# Refining a nanobody against a Fido domain-containing protein

The starting design is a nanobody (VHH) modelled against a mostly helical surface of a Fido domain-containing protein from Bacilli. All structures and binding effects here are computational predictions, with no experimental measurements behind them.

Target sequence: MRYLTEPEIIMLNGLLIKKYSPMEPIGVVEPNSLNMSVELPKQVVFNQELYPSIPEKAGILYKNLVIKHCFANANKRTALASLGLFLKYNGWQLLAGNKDAEDFTVAIALDSNMALTTISNWIEKNSAMPKIR

Starting binder: QGQLVESGGGLVQPGGSLRLSCADAGSLSDTVARAWYRQAPGKERELVARIFTFGYISYADFVKGRFTISRDNAKSTLYLQMNSLKPEDTAMYYCARLDTDDGDERTYWGQGTRVTVSA

In silico complex, binder last:
């Protein structure tokens, strides 16, 4: 299992701002929320992982990066890029088209009651596990 | 841009049903979601139901189970089937379209259709 680090997510945020919104400020505005977003996929409660599957781990990371507003700008883009990188590190490939993935990111931002299972099911449906690596 | 035109409102007795329609003459290529909102006199506008272009539907807690949002993409029409209507459902009902264009989110609103539920 390979998890993203705060420096990796910060680097993704900076790159996405430079590419898509270069006039916008770069920075972490909620460092405790960023730390929590990175640590939640690793959580263990009563000797069981709180998020045991790759889609669930990816889902809670992705959800929190959308809704916790860790960065000054590009929170939705950073969340989606982080999802893709986390999946890739763990042998998965996100296959959703750009618009489909961006629209789903907007849905997470707009529906405060969206269940993690809705997100993890979407990830599973729109990803491939590569053949034996 | 584009124009959203609601229809199907009216006066109905408690327990009755109405079907709201929203015709949308605008382009839907940038559309992320379409929704129904309502505003009762003296209250803030509130979400009733939303359908995303990829098919995900969400309902406000107060209407889940009584109302059904649906769409006909070929006719660019959004529907709200309203069953088991209550006096507290009395409001102006608005159709909305959420578009995204190059990262910018924009909401377009219809003029509204009035729903009155009275004993």
């Amino acid at each position: 299992m390979r998890y993203l680090t705060e420096p990796e997510i910060i680097m993704l945020n900076g790159l996405l701002i430079k590419k898509y919104s270069p006039m916008e400020p770069i920075g972490v505005v909620e460092p405790n929320s960023l730390n929590m977003s990175v640590e939640l996929p690793k959580q263990v409660v009563f000797n069981q992982e709180l998020y045991p599957s790759i889609p669930e781990k990816a889902g809670i990371l992705y959800k929190n990066l959308v809704i916790k507003h860790c960065f000054a700008n590009a929170n939705k883009r950073t969340a989606l890029a982080s999802l893709g990188l986390f999946l890739k590190y763990n042998g998965w490939q996100l296959l959703a088209g750009n618009k489909d993935a961006e629209d789903f990111t907007v849905a997470i931002a707009l529906d405060s009651n969206m269940a993690l299972t809705t997100i993890s099911n979407w990830i599973e449906k729109n990803s491939a596990m590569p053949k034996i690596r | 841009q584009g124009q959203l035109v609601e229809s199907g409102g009216g006066l109905v007795q408690p327990g009755g049903s109405l079907r709201l329609s929203c015709a949308d003459a605008g382009s839907l290529s940038d559309t992320v979601a379409r929704a129904w909102y309502r505003q009762a006199p003296g209250k803030e506008r509130e979400l009733v139901a939303r359908i995303f272009t990829f098919g995900y539907i969400s309902y406000a807690d107060f209407v889940k189970g009584r109302f059904t949002i649906s769409r006909d993409n070929a006719k660019s029409t959004l529907y709200l089937q309203m069953n088991s209507l209550k006096p507290e459902d009395t409001a102006m009902y608005y159709c909305a379209r959420l578009d995204t264009d190059d990262g910018d989110e924009r909401t377009y609103w219809g003029q509204g259709t009035r729903v009155t539920v009275s004993a």

Residues are numbered sequentially along each chain, not by an antibody scheme. In the binder's CDR1, Val32 rests on target Asp103 and Val106. In CDR2, Phe52 lies against target Ala107 and Leu110, Phe54 covers target Asp103, Phe104 and Ala107, and Tyr56 hydrogen-bonds to target Asp111 while leaning on Met114 and Thr118. In CDR3, Glu105 forms a salt bridge with target Lys76.

Each trial makes substitutions in the best binder so far, called the reference, and is compared with it.

## Trial 1: D30N/L98V

Binder Asp30 grazes target Lys99, and binder Leu98 lightly touches target Val106 and Leu110. In the prediction, the D30N/L98V variant seems to bind about as strongly as the reference, which is retained. Asn30 keeps its marginal contact, while the shorter Val98 reaches only Leu110. Such light contacts probably leave little to lose.

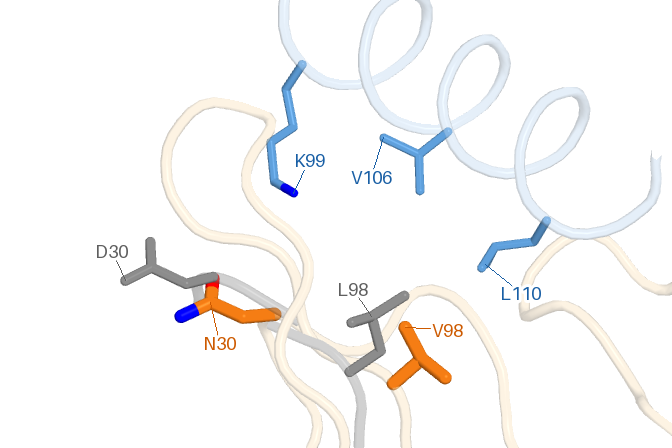
D30N and L98V near target Lys99, Val106 and Leu110, with old side chains gray, new ones orange and target residues blue. Here and below, any dashes link polar atoms that lie close in one sampled model; the text follows the consensus of the predictions, so the two can differ.

## Trial 2: T100S

Binder Thr100, in CDR3, brushes target Lys99, Asp103 and Val106. With T100S on the binder, predicted affinity matches the reference, so the substitution is set aside. Serine still skims Lys99 and Val106, suggesting that threonine's extra methyl group contributes little.

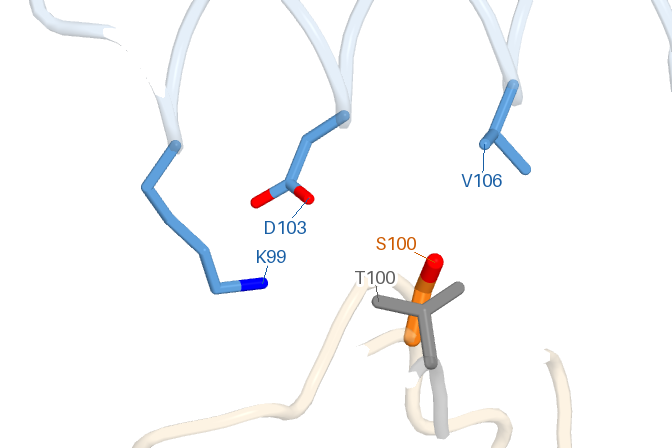
T100S beside target Lys99, Asp103 and Val106.

## Trial 3: L28I/A33Y/T100S/G103D

Binder Leu28 and Ala33 in CDR1 and Gly103 in CDR3 have no lasting target contact, while Thr100 has its light ones. After L28I/A33Y/T100S/G103D, the computed affinity is far lower, and the reference stands. The variant cannot be placed reliably on the target, so contacts offer no explanation. Since T100S is tolerated alone, suspicion falls on the other substitutions.

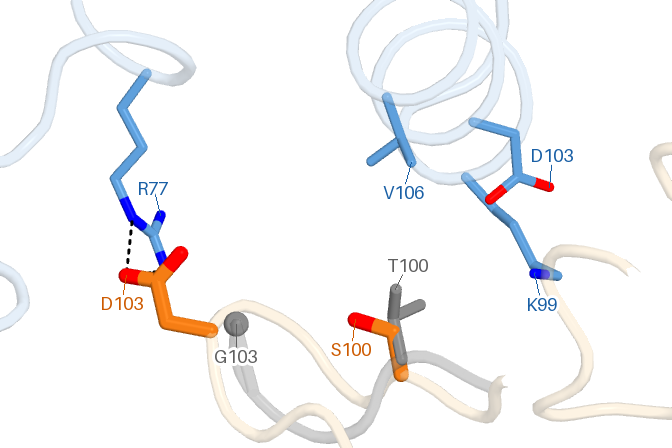
G103D and T100S with target Arg77, Lys99, Asp103 and Val106.

## Trial 4: V32I/R50K

Binder Val32 sits against target Asp103 and Val106, and Arg50 in CDR2 just reaches target Leu110. The V32I/R50K variant is predicted to bind much less strongly than the reference and is dropped. No dependable bound arrangement emerges. Both substitutions are chemically conservative, so exact shape may matter at one or both sites.

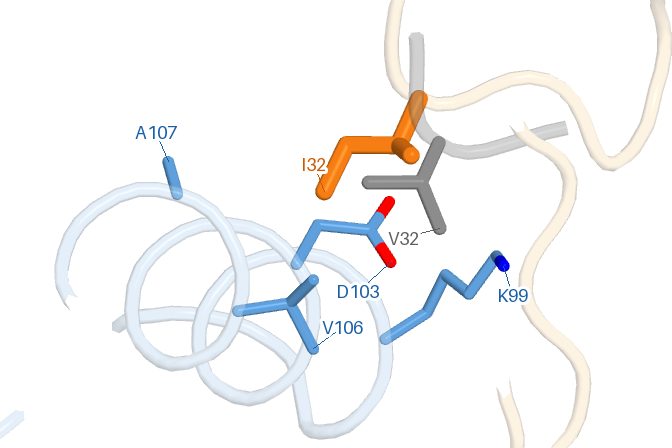
V32I among target Lys99, Asp103, Val106 and Ala107.

## Trial 5: T100S/E105T

Binder Thr100 touches the target lightly, and binder Glu105 holds the salt bridge to target Lys76. For T100S/E105T, modelled affinity increases, and this variant becomes the reference.

The binder's new Thr105 packs against target Val106, which Ser100 still grazes, while binder Phe54 loses its contact with target Asp103. Because T100S alone changes little, E105T probably supplies the gain. An exposed salt bridge competes with water and can be worth less than a small side chain covering a nonpolar patch.

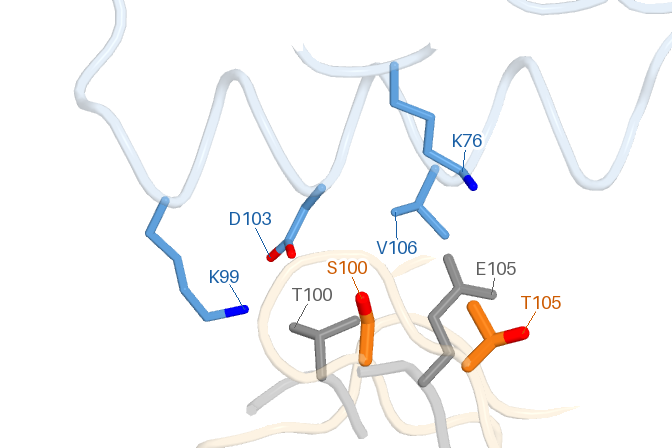
T100S and E105T with target Lys76, Lys99, Asp103 and Val106.

## Trial 6: S100F

Binder Ser100 makes only glancing contact with target Val106. After S100F, the expected affinity is far lower, and serine stays. The complex is too uncertain to read contacts from, but a rigid aromatic ring plausibly does not fit where serine and threonine do.

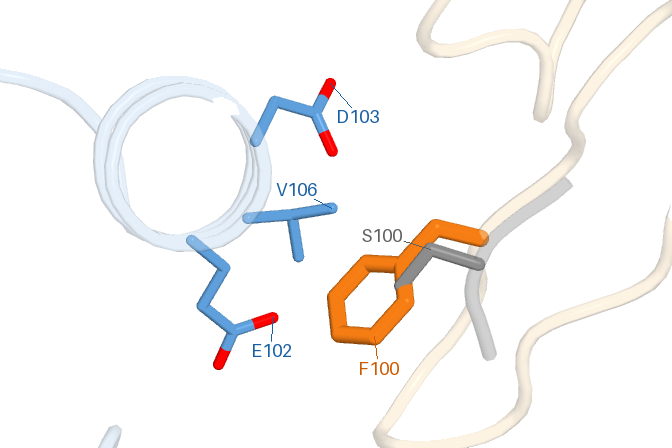
S100F near target Glu102, Asp103 and Val106.

## Trial 7: F52V/S58R

In CDR2, Phe52 covers target Ala107 and Leu110, and Ser58 brushes target Asp111. The prediction has F52V/S58R binding much less strongly than the reference, so it is discarded. It finds no convincing position on the target. Valine may leave the nonpolar patch uncovered, or arginine may crowd its surroundings despite the nearby negative charge.

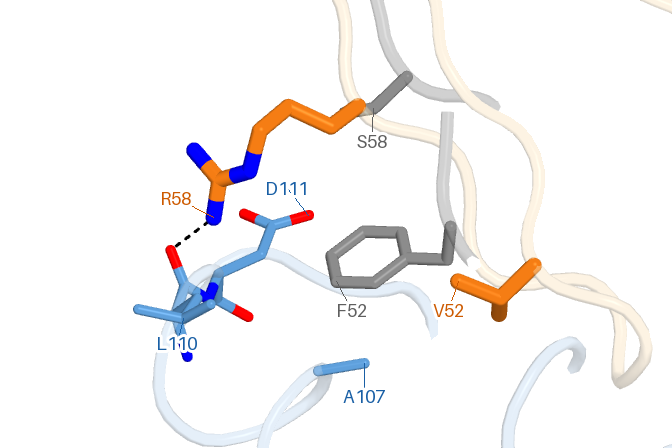
F52V and S58R with target Ala107, Leu110 and Asp111.

## Trial 8: F54H/L98R

In the reference, binder Phe54 lies on target Phe104 and Ala107, and binder Leu98 now rests against target Leu110. With F54H/L98R, computed affinity decreases sharply, and neither substitution is kept. The binding geometry is unresolved. Both changes bring polar groups to hydrophobic contacts, a likely cost, although their shares cannot be separated.

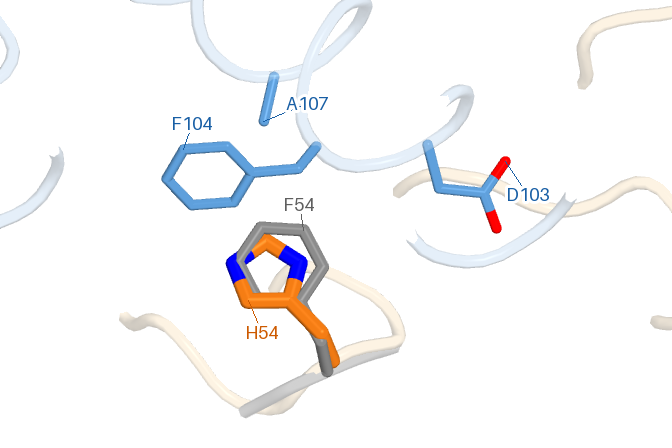
F54H laid onto the earlier design's pose, beside target Asp103, Phe104 and Ala107.

## Trial 9: R34K/L98F/S100T/T105E

Binder Arg34, in CDR1, has no persistent target contact. Binder Leu98 meets target Leu110, while binder Ser100 grazes target Val106 and binder Thr105 packs against it. After R34K/L98F/S100T/T105E, predicted affinity is far lower, leaving the reference in place. There is no trustworthy complex to inspect. Undoing trial 5 probably explains part of the loss, and R34K or the bulkier Phe98 may add to it.

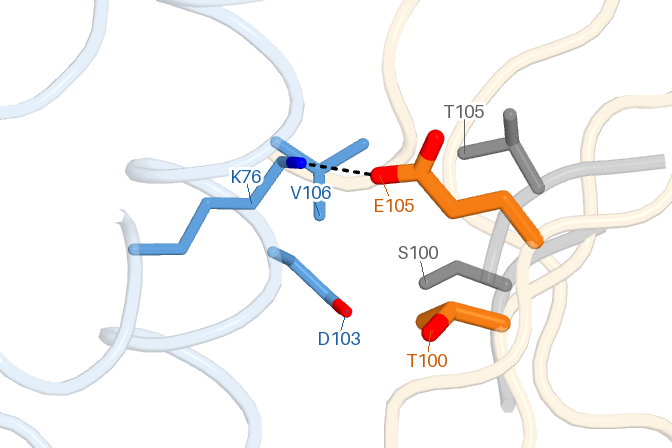
S100T and T105E with target Lys76, Asp103 and Val106.

## Trial 10: G103F

Binder Gly103, in CDR3, has no side chain and only skims target Lys76. It seems from the model that the G103F variant binds much more strongly, and it becomes the reference.

The new ring nestles among target Lys76, Arg77, Leu80, Glu102 and Thr105. Although several of these are charged, their side chains have hydrocarbon stems that can join leucine in lining a pocket. Phenylalanine likely buries surface that glycine leaves open, and here the gain belongs to a single substitution.

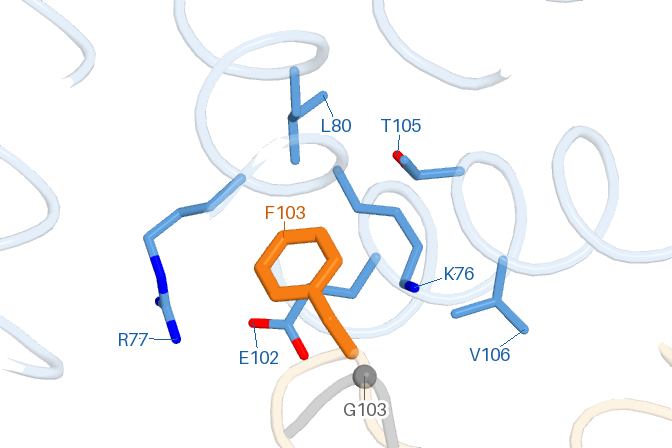
G103F among target Lys76, Arg77, Leu80, Glu102, Thr105 and Val106.

## Trial 11: S29A/D101S

Ser29 in CDR1 just reaches target Lys99, and Asp101 in CDR3 has no stable partner on the target. Variant S29A/D101S matches the reference in predicted affinity and is not adopted. Ala29 keeps the faint contact and Ser101 gains none, consistent with both positions being peripheral.

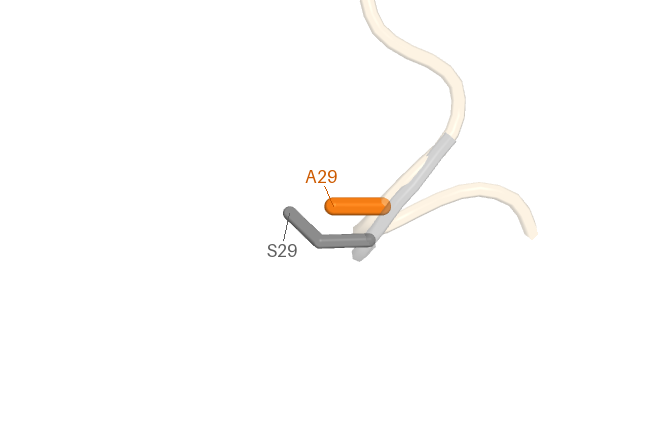
S29A, with no target residue close enough to be drawn.

## Trial 12: D30N/R50Y/L98I/D101S

Binder Arg50 now hydrogen-bonds to the backbone of target Leu110, a residue on which binder Leu98 also rests. Binder Asp30 grazes target Lys99, and binder Asp101 remains unengaged. After D30N/R50Y/L98I/D101S, the computed affinity is higher, and all four substitutions enter the reference.

Tyr50 preserves the backbone hydrogen bond and adds packing against target Leu110 and Asp111, while binder Ser58 gains a hydrogen bond to Asp111. Ile98 and Asn30 keep their predecessors' contacts, and Ser101 brushes target Lys99 and Glu102. Tyrosine's pairing of a broad ring with a hydroxyl is an appealing explanation, but no variant isolates it.

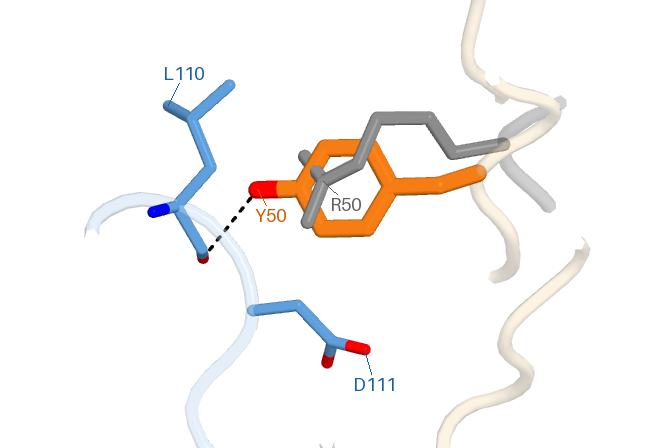
R50Y beside target Leu110 and Asp111.

## Trial 13: T53S

Binder Thr53 lies between the CDR2 phenylalanines without consistently touching the target. The T53S variant is expected to bind about as strongly as the reference, so threonine stays. Serine makes a faint contact with target Asp103, apparently too little to matter.

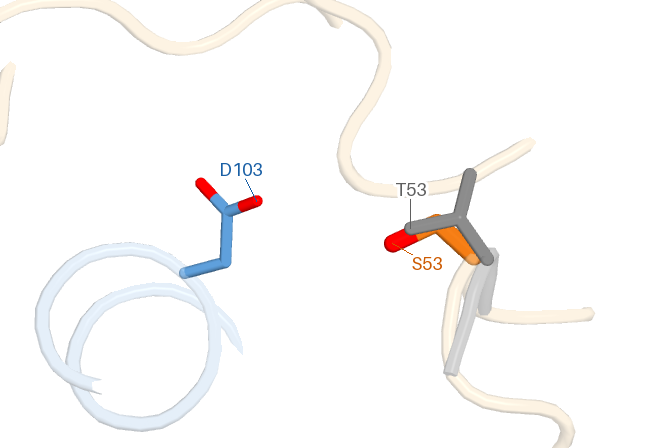
T53S near target Asp103.

## Trial 14: S100E/D102N

Binder Ser100 now packs against target Val106 and has a backbone hydrogen bond to target Lys99. Binder Asp102 forms a salt bridge with target Arg77 and a backbone hydrogen bond to target Glu102. With S100E/D102N, modelled affinity is about level with the reference, which is retained.

Glu100 keeps serine's contacts, adds a salt bridge to Lys99 and leans on target Glu102, but brings its negative charge close to both that residue and target Asp103. Asn102 only grazes its former partners. Binder Thr105 settles onto target Val106, while binder Phe103 loses a backbone hydrogen bond to target Glu102. The gains and losses plausibly cancel.

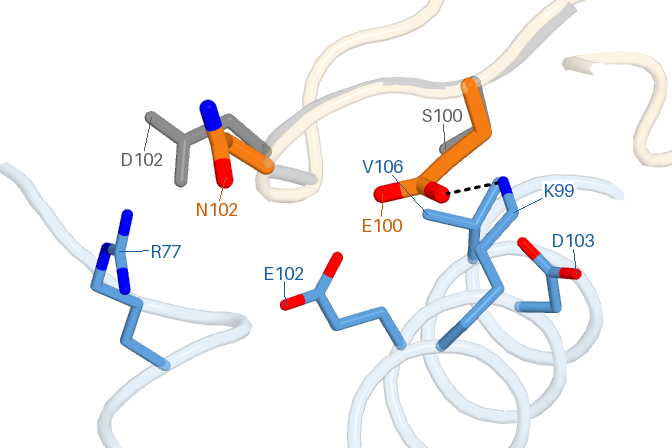
S100E and D102N with target Arg77, Lys99, Glu102, Asp103 and Val106.

## Trial 15: Y50G/T105I

Binder Tyr50 hydrogen-bonds to the backbone of target Leu110 and covers Leu110 and Asp111. Binder Thr105 only brushes target Val106 in this reference. After Y50G/T105I, predicted affinity is lower, and the variant is dropped. Gly50 loses touch with the target, whereas Ile105 packs against Val106 and Leu110, and binder Tyr56 adds packing against Asp111. Losing the tyrosine probably outweighs these additions.

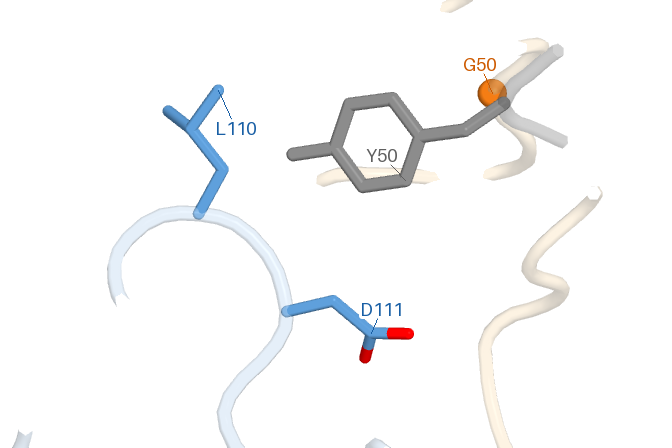
Y50G beside target Leu110 and Asp111.

## Trial 16: Y59T

Binder Tyr59, in CDR2, makes no sustained contact with the target. The Y59T variant seems, by computation, to bind about as strongly as the reference and is not carried forward. Threonine is equally out of reach, which suggests that this ring is dispensable for the interface.

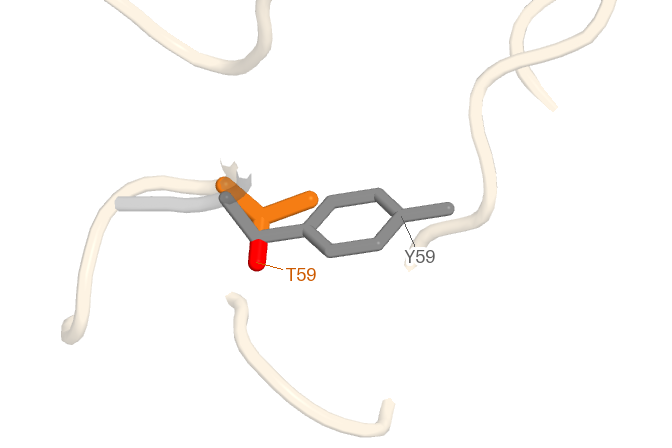
Y59T, with no target residue near enough to be drawn.

## Trial 17: S101D

Binder Ser101 lightly touches target Lys99 and Glu102. With S101D restoring the original residue, expected affinity matches the reference, and serine is kept. Asp101 grazes only Lys99, and binder Tyr56 gains packing against target Asp111. This implies that D101S contributes little to the gain in trial 12.

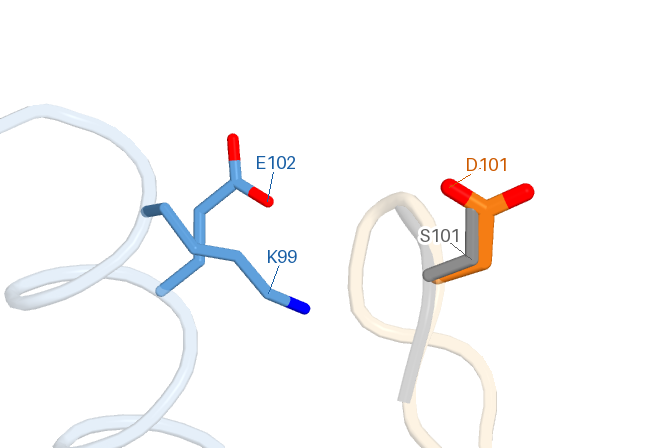
S101D near target Lys99 and Glu102.

## Trial 18: F54T/D102W

Binder Phe54 rests on target Phe104 and Ala107, while binder Asp102 pairs with target Arg77 and makes its backbone hydrogen bond to target Glu102. After F54T/D102W, the computed affinity is far lower, and the reference holds.

Thr54 no longer engages the target. Trp102 lies against target Tyr20, Arg77 and Glu102, but the salt bridge disappears, as do the backbone hydrogen bonds from binder positions 102 and 103. The new packing apparently cannot offset these losses, though either substitution could dominate.

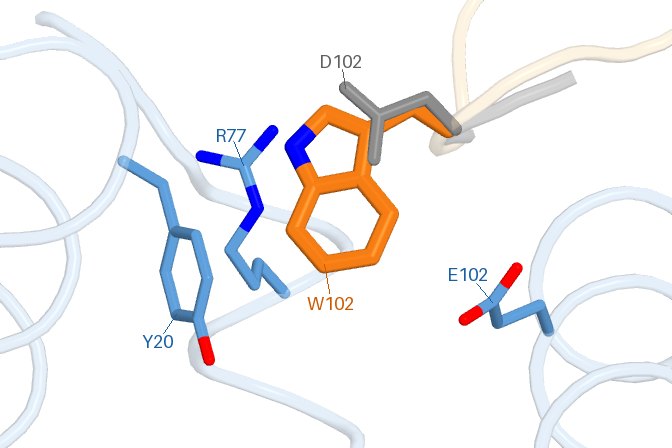
D102W with target Tyr20, Arg77 and Glu102.

## The final design and what the target wants

The best design is the reference from trial 12, carrying D30N/R50Y/L98I/T100S/D101S/G103F/E105T. It is predicted to bind far more strongly than the starting design, with a confidently modelled interface.

Final binder: QGQLVESGGGLVQPGGSLRLSCADAGSLSNTVARAWYRQAPGKERELVAYIFTFGYISYADFVKGRFTISRDNAKSTLYLQMNSLKPEDTAMYYCARIDSSDFDTRTYWGQGTRVTVSA

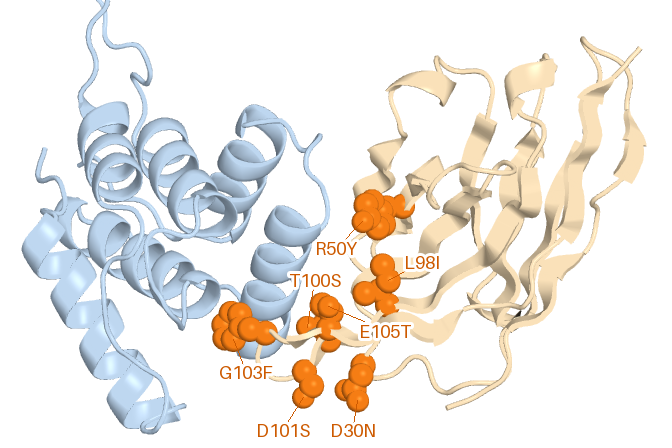
The whole final complex, with the target pale blue, the binder pale orange and side chains that differ from the start as orange spheres.

Most clearly, the predictions favor phenylalanine at binder position 103, filling the space among target Lys76, Arg77, Leu80, Glu102 and Thr105. They also favor an aromatic CDR2 face, with Tyr50, Phe52 and Phe54 spanning target Leu110, Ala107 and Phe104, and binder Tyr56 and Ser58 offering hydrogen bonds to target Asp111. Around this core, the preferred binder has valine at 32, an aliphatic residue at 98, threonine rather than glutamate at 105, and Asp102 paired with target Arg77, although asparagine is tolerated there alongside binder Glu100.

Binder positions 29, 30, 53, 59 and 101 appear tolerant of the substitutions tried. The predictions argue against phenylalanine at binder position 100. Less certainly, because these changes come in combinations, they discourage shrinking the rings at 50, 52 and 54, making 54 more polar, or placing a charged or aromatic side chain at 98.